A tryptophan on one of the helices is the landmark of this site on a TPR_REGION domain-containing protein from Ecdysozoa. Hydrophobic side chains lie beside it, with charged and polar ones around the rim. The binder is a nanobody, numbered sequentially rather than by an antibody scheme. All structures and binding changes here come from computational prediction, with nothing measured at the bench.

Target: MEERHGRRTKSVDALKKCEHNADVLLAVAKLFWTERKIRKAREWFQRTVKIDPDFGDAWAFFYKFELLHGSQEEQDLVKKKCLQAEPRHGELWQQVSKDVENWRKRTDEILIELAEKLEIPR

Starting nanobody: QVQLQESGGGLVQPGGSLRLSCAASGDISNFFLMGWYRQSPGKQRELVATIVDDDFTLHVYSVKGRFTISRENAKNAWYLQMNSLKPEDTGVYYCHAIDLGYRNSWGQGTQVTVSS

Backbone model:
Amino acid sequence: MEERHGRRTKSVDALKKCEHNADVLLAVAKLFWTERKIRKAREWFQRTVKIDPDFGDAWAFFYKFELLHGSQEEQDLVKKKCLQAEPRHGELWQQVSKDVENWRKRTDEILIELAEKLEIPR
Amino acid sequence: QVQLQESGGGLVQPGGSLRLSCAASGDISNFFLMGWYRQSPGKQRELVATIVDDDFTLHVYSVKGRFTISRENAKNAWYLQMNSLKPEDTGVYYCHAIDLGYRNSWGQGTQVTVSS
Repeated sequence: MEERHGRRTKSVDALKKCEHNADVLLAVAKLFWTERKIRKAREWFQRTVKIDPDFGDAWAFFYKFELLHGSQEEQDLVKKKCLQAEPRHGELWQQVSKDVENWRKRTDEILIELAEKLEIPR
Repeated sequence: QVQLQESGGGLVQPGGSLRLSCAASGDISNFFLMGWYRQSPGKQRELVATIVDDDFTLHVYSVKGRFTISRENAKNAWYLQMNSLKPEDTGVYYCHAIDLGYRNSWGQGTQVTVSS
């Protein structure tokens, strides 16, 4: 539906809109996390990656969150969905994915490395 | 598209208080997220406080206990009560909302300066 006319220009505009919303939604997820409202934090992480599956930073925070608070099944599910989404955007994601030493890392390598580096939100 | 307008900013001494208001041009009951961001000199815009899913209020750690977000649906407005202000609270404060269609609305910003 969304890919039928003025695709290049409208796709860029749509992605910018989604990234902007996703930044806000990610911030909300992190706030619920700092409030130790684990169920709500999970809901908002899920909402964030659903609205913008291309947002790598959101996937990495979500994976870190489930590594700390989720069952093995929940951890595996986030990882699987991230691999299917193949995210390409996010300041932190791109710092890892475009590291000179490891140019063009696979999605699972980026996810694991970034989740290791991330700090739990205060 | 709903338009947002902030008011209530200004110059205040450390320890002082300000109350920011965000007036919306339309019915705010259609927003699932409404809140406040600020941009300090030399920094990126950051979330300060938000109301989500009708009743959950969330505040970032640096303002928790000092700032309180609230809303008045009847007036199509929400507010940020800022107490015990510190110089690091200085910045331009923007109100922000997302409606059920995931459309963003941003205000133009109001300056808050905390300086002796």

The starting design is the first baseline. Its CDR1 and CDR2 meet at the target's W44, while CDR3 reaches the target's N21 and V24. Substitutions are always in the nanobody.

The first step changes T to A at position 50, F to L at position 56 and L to G at position 58. Computed binding drops sharply, and no reliable pose emerges. All three side chains shrink, plausibly uncovering the target's L31 and F32.

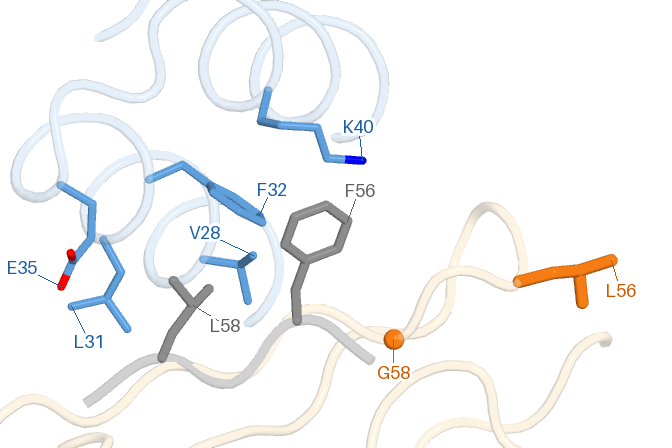
Positions 58 (L to G) and 56 (F to L), overlaid on the baseline pose near target L31, F32 and K40, with old side chains gray, new ones orange and target residues blue. Throughout, dashed lines are the polar contacts of just the one model drawn; a bond that most other predictions lack is treated as absent in the text.

Next come D to N at position 53, L to D at position 58 and I to L at position 98. The modelled interface deteriorates and its pose becomes uncertain. Neutralizing D53 forfeits salt bridges to the target's K40 and R47, and D58 brings charge to a hydrophobic contact; either could hurt.

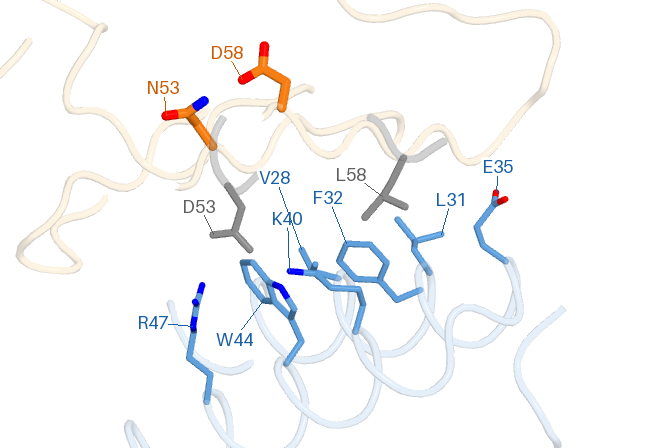
Positions 53 (D to N) and 58 (L to D), overlaid near target L31, F32, K40 and R47.

With T to Y at position 50, H to Y at position 96 and N to T at position 104, the design is expected to be a weaker binder. Positions 96 and 104 keep their partners. Y50 spreads over the target's V24, V28 and L31, but framework residues L47 and V60 lose L31, perhaps crowded out.

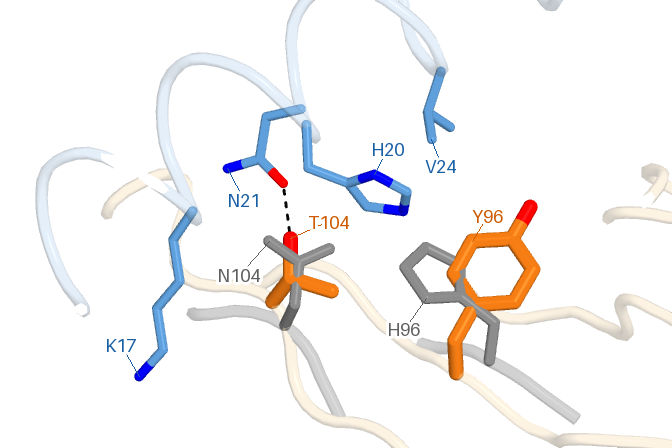
Positions 104 (N to T) and 96 (H to Y) near target N21 and V24.

Changing F to Q at position 32, L to I at position 58 and Y to H at position 102 makes binding much less likely, by the model. The original residues all made hydrophobic contacts, including position 32 with the target's L25 and W44. The variant has no dependable pose to show which change matters.

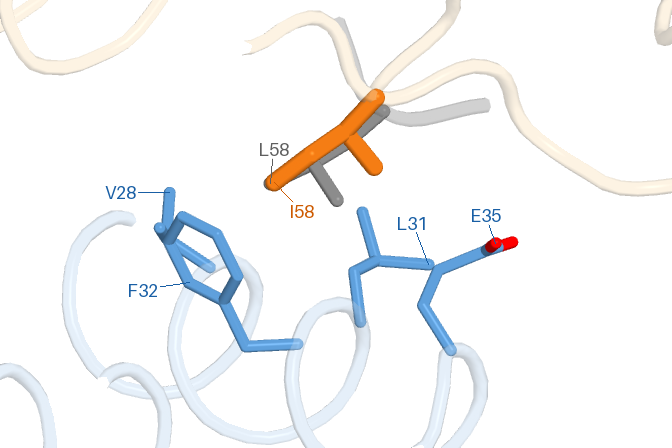
Position 58 (L to I) near target L31 and F32.

The following step combines F to P at position 56, L to F at position 58 and N to T at position 104. Computed binding goes down, with the placement again uncertain. Proline removes an aromatic contact with the target's F32 and may distort CDR2.

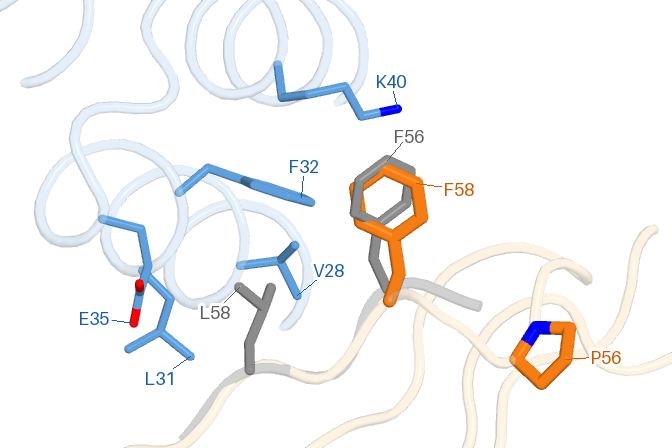
Positions 58 (L to F) and 56 (F to P), overlaid near target F32 and K40.

On its own, L to I at position 58 gives a far weaker predicted binder with no clear pose. Leucine rests against the target's L31 and F32. Isoleucine is the same size, so its branching near the backbone is the likely problem.

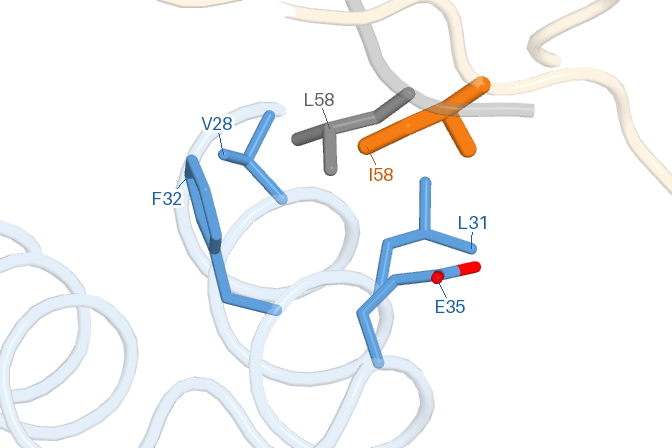
Position 58 (L to I) beside target V28, L31, F32 and E35.

A lone L to F at position 58 sends computed binding steeply down. The model cannot settle on a pose, suggesting that a rigid ring fits poorly in leucine's place.

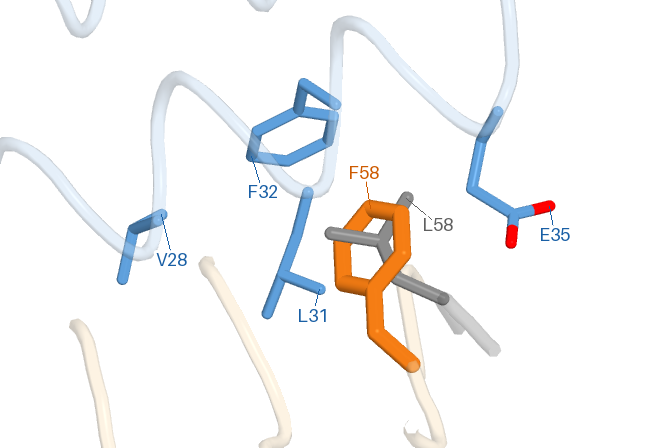
Position 58 (L to F) beside target L31 and F32.

With V to I at position 52, the modelled interface deteriorates severely. Valine sits among the target's V28, F32 and W44, where one more carbon may be too much, though no trustworthy pose confirms a clash.

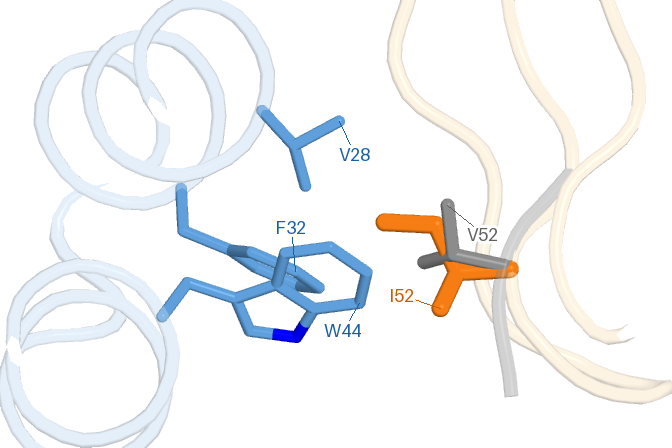
Position 52 (V to I), overlaid near target V28, F32 and W44.

Another step brings D to M at position 53, L to M at position 58 and N to H at position 104. The variant is far less likely to bind, by the model, and lacks a definite pose. Losing D53's charge is one possible cause, but the packing at position 58 and the hydrogen bond from 104 to the target's N21 are also at stake.

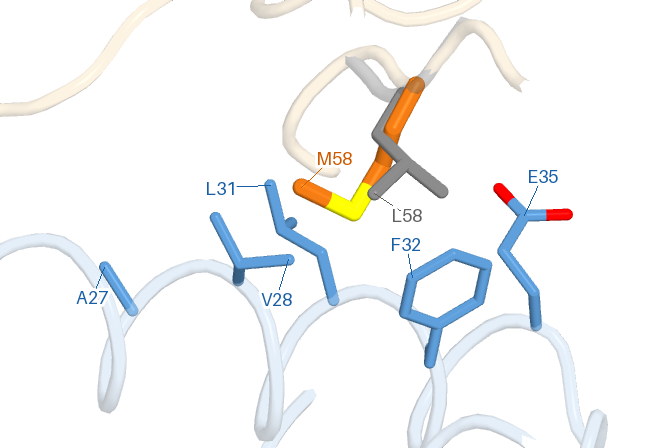
Position 58 (L to M), overlaid near target L31 and F32.

Changing F to L at position 32 raises computed binding greatly, and this becomes the baseline. Leucine keeps the target's W44 but gives up L25, and the nanobody's L47 loses the target's L31. Lost contacts do not explain the gain; the smaller side chain may simply seat CDR1 better.

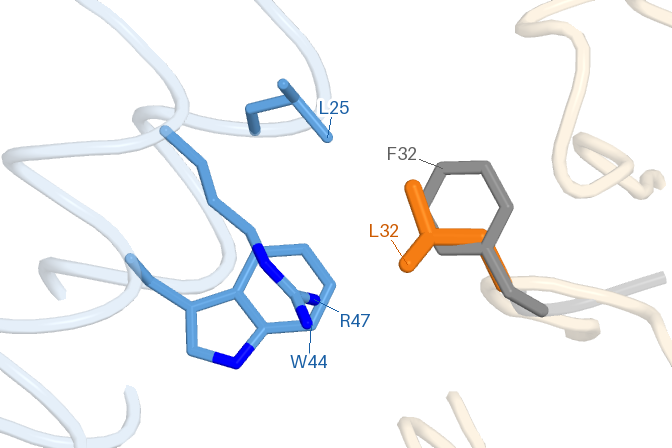
Position 32 (F to L) near target L25, W44 and R47.

Next are L to R at position 33, D to L at position 53 and N to G at position 104. The design is expected to be a much weaker binder and has no reliable pose. Arginine puts charge where leucine touched the target's V24 and W44, while the other substitutions remove a salt bridge to K40 and a side-chain hydrogen bond to N21.

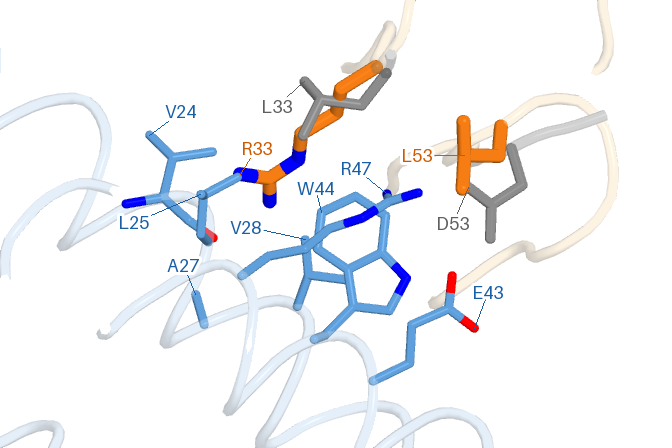
Positions 53 (D to L) and 33 (L to R), overlaid near target V24, E43 and W44.

L to A at position 58 leaves computed binding about level, so the baseline stays. Alanine still touches the target's L31 and F32 and adds E35. The framework's L47 gains contacts as positions 32, 33 and 52 lose some, apparently an even trade.

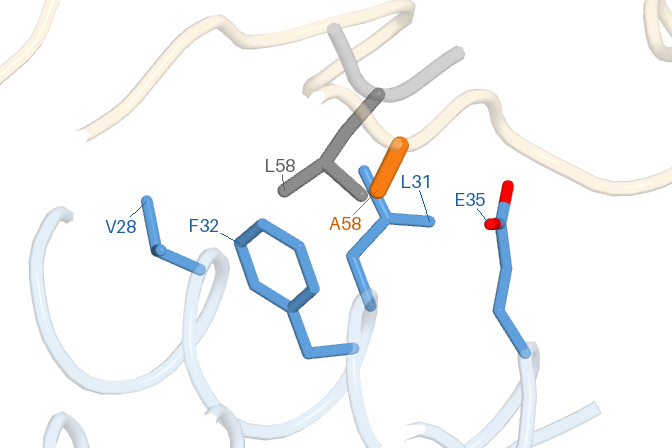
Position 58 (L to A) near target L31, F32 and E35.

After I to M at position 98, the modelled interface is essentially unchanged, and the substitution is set aside. Methionine keeps the target's V24 and reaches L25, while contacts elsewhere both form and break.

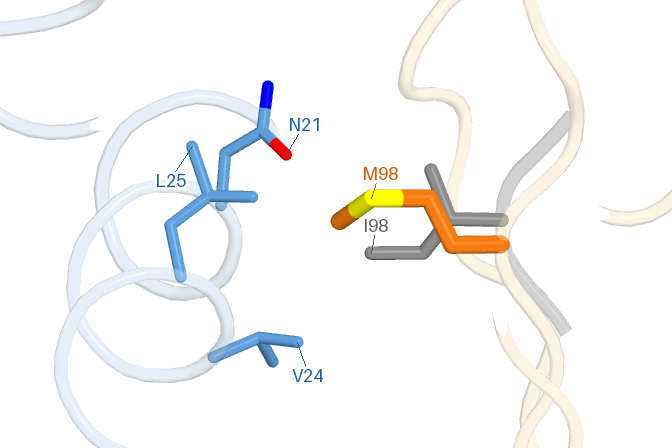
Position 98 (I to M) near target V24 and L25.

Together, F to E at position 56, L to A at position 58 and N to Q at position 104 improve the modelled interface, and all three enter the baseline. E56 still lies against the target's F32 and K40 and now forms a salt bridge with K37. Q104 keeps the hydrogen bond to N21 and also touches H20. Since A58 alone was neutral, the gain probably involves one or both of these polar substitutions.

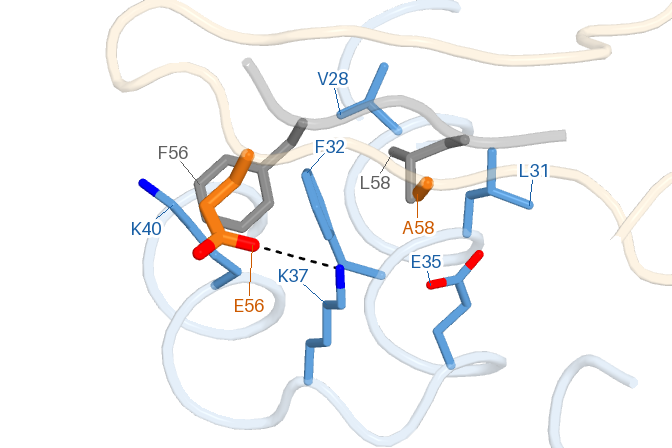
Positions 56 (F to E) and 58 (L to A) near target F32, K37 and K40.

With A to W at position 58, H to K at position 59 and I to V at position 98, computed binding falls a long way. The nanobody shifts and all three positions lose steady contact, including the backbone hydrogen bond from 59 to the target's E35. Tryptophan's bulk is a plausible cause, given the earlier result with phenylalanine.

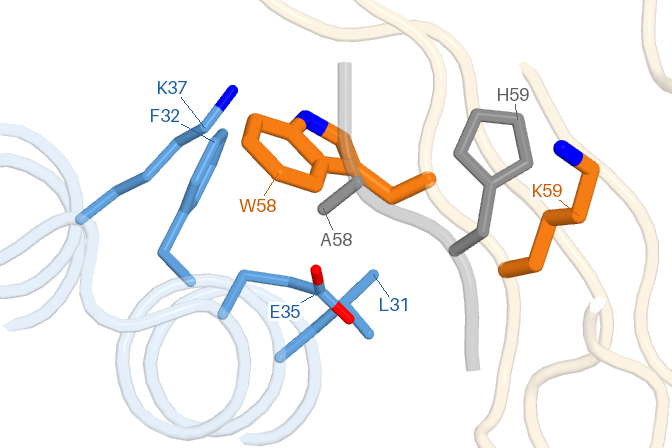
Positions 58 (A to W) and 59 (H to K) near target L31, F32 and E35.

The next step makes L to I at position 33, I to M at position 98 and G to R at position 101. The design is more likely to bind, by the model, and becomes the baseline. I33 adds the target's V28 to its W44 contact, M98 adds N21 to V24, and the nanobody's L32 regains W44. R101 has no steady partner. Better packing around the tryptophan may explain the gain, but no single substitution can be credited.

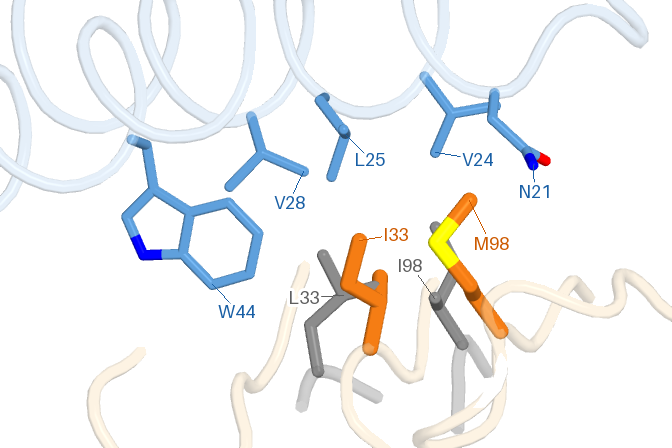
Positions 33 (L to I) and 98 (I to M) near target V24, V28 and W44.

Changing I to Y at position 33, E to Y at position 56 and A to Y at position 58 yields a far weaker predicted binder. The pose moves, positions 32 and 33 leave the target's W44, and the K37 salt bridge disappears. D53's renewed pairing with the target's K40 and R47 evidently does not compensate.

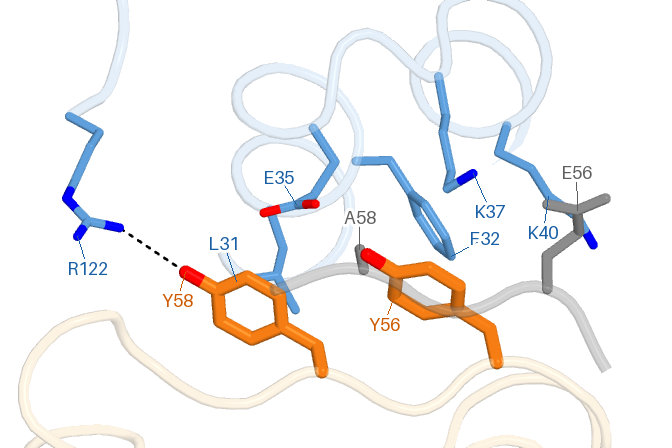
Positions 56 (E to Y) and 58 (A to Y) near target L31, F32 and K37.

Y to M at position 102 makes little difference to computed binding and is not adopted. Methionine preserves the backbone hydrogen bond to the target's N21 and the packing against L25 and I51. Tyrosine's hydrogen bond to R47 goes, perhaps offset by a salt bridge from the nanobody's D53 to that arginine.

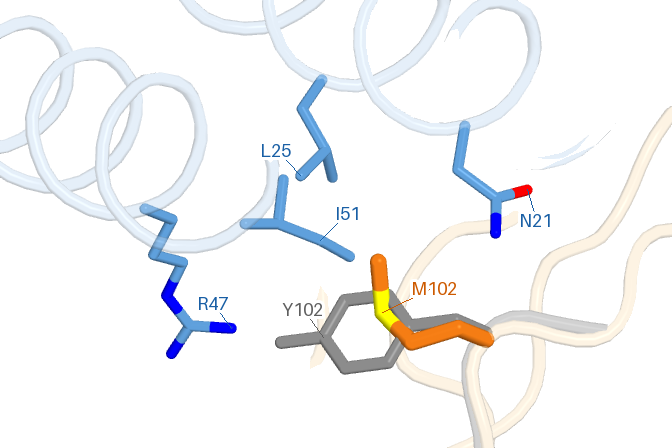
Position 102 (Y to M) near target N21, L25, R47 and I51.

The best design overall carries L32, I33, E56, A58, M98, R101 and Q104. Its interface is confidently modelled, and it is expected to bind far more strongly than the start.

Final nanobody: QVQLQESGGGLVQPGGSLRLSCAASGDISNFLIMGWYRQSPGKQRELVATIVDDDETAHVYSVKGRFTISRENAKNAWYLQMNSLKPEDTGVYYCHAMDLRYRQSWGQGTQVTVSS

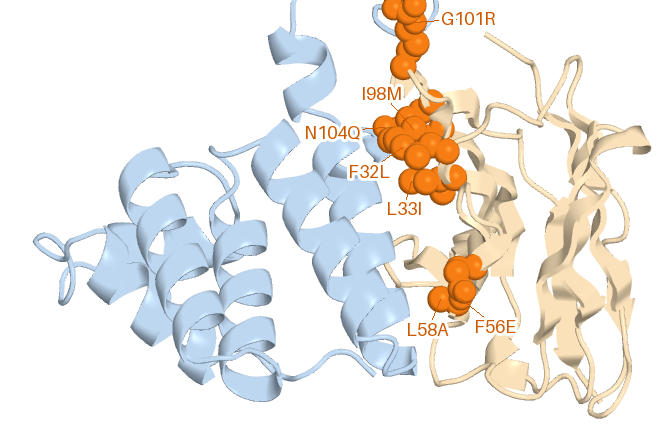
The final complex, with the target pale blue, the nanobody pale orange and side chains that differ from the start as orange spheres.

For this target, the predictions favor modest aliphatic side chains at the center. Around the target's V28, F32 and W44, that means leucine at nanobody position 32, isoleucine or leucine at 33 and valine at 52. Against the target's L31 and F32, position 58 accepts alanine or leucine, with framework residues L47 and V60 helping to cover L31.

At the rim, the favored design pairs acidic CDR2 residues with the target's lysines, D54 with K40 and E56 with K37, and its backbone at 57 and 59 hydrogen bonds to K37 and E35. In CDR3, positions 96 and 98 cover the target's V24, tyrosine or methionine at 102 covers L25 and I51, and an amide at 104 bonds to N21.

The predictions argue against isoleucine or aromatics at 58 and against isoleucine at 52. Variants that replace D53 or put arginine or tyrosine at 33 also fare poorly, though those substitutions only appear alongside others.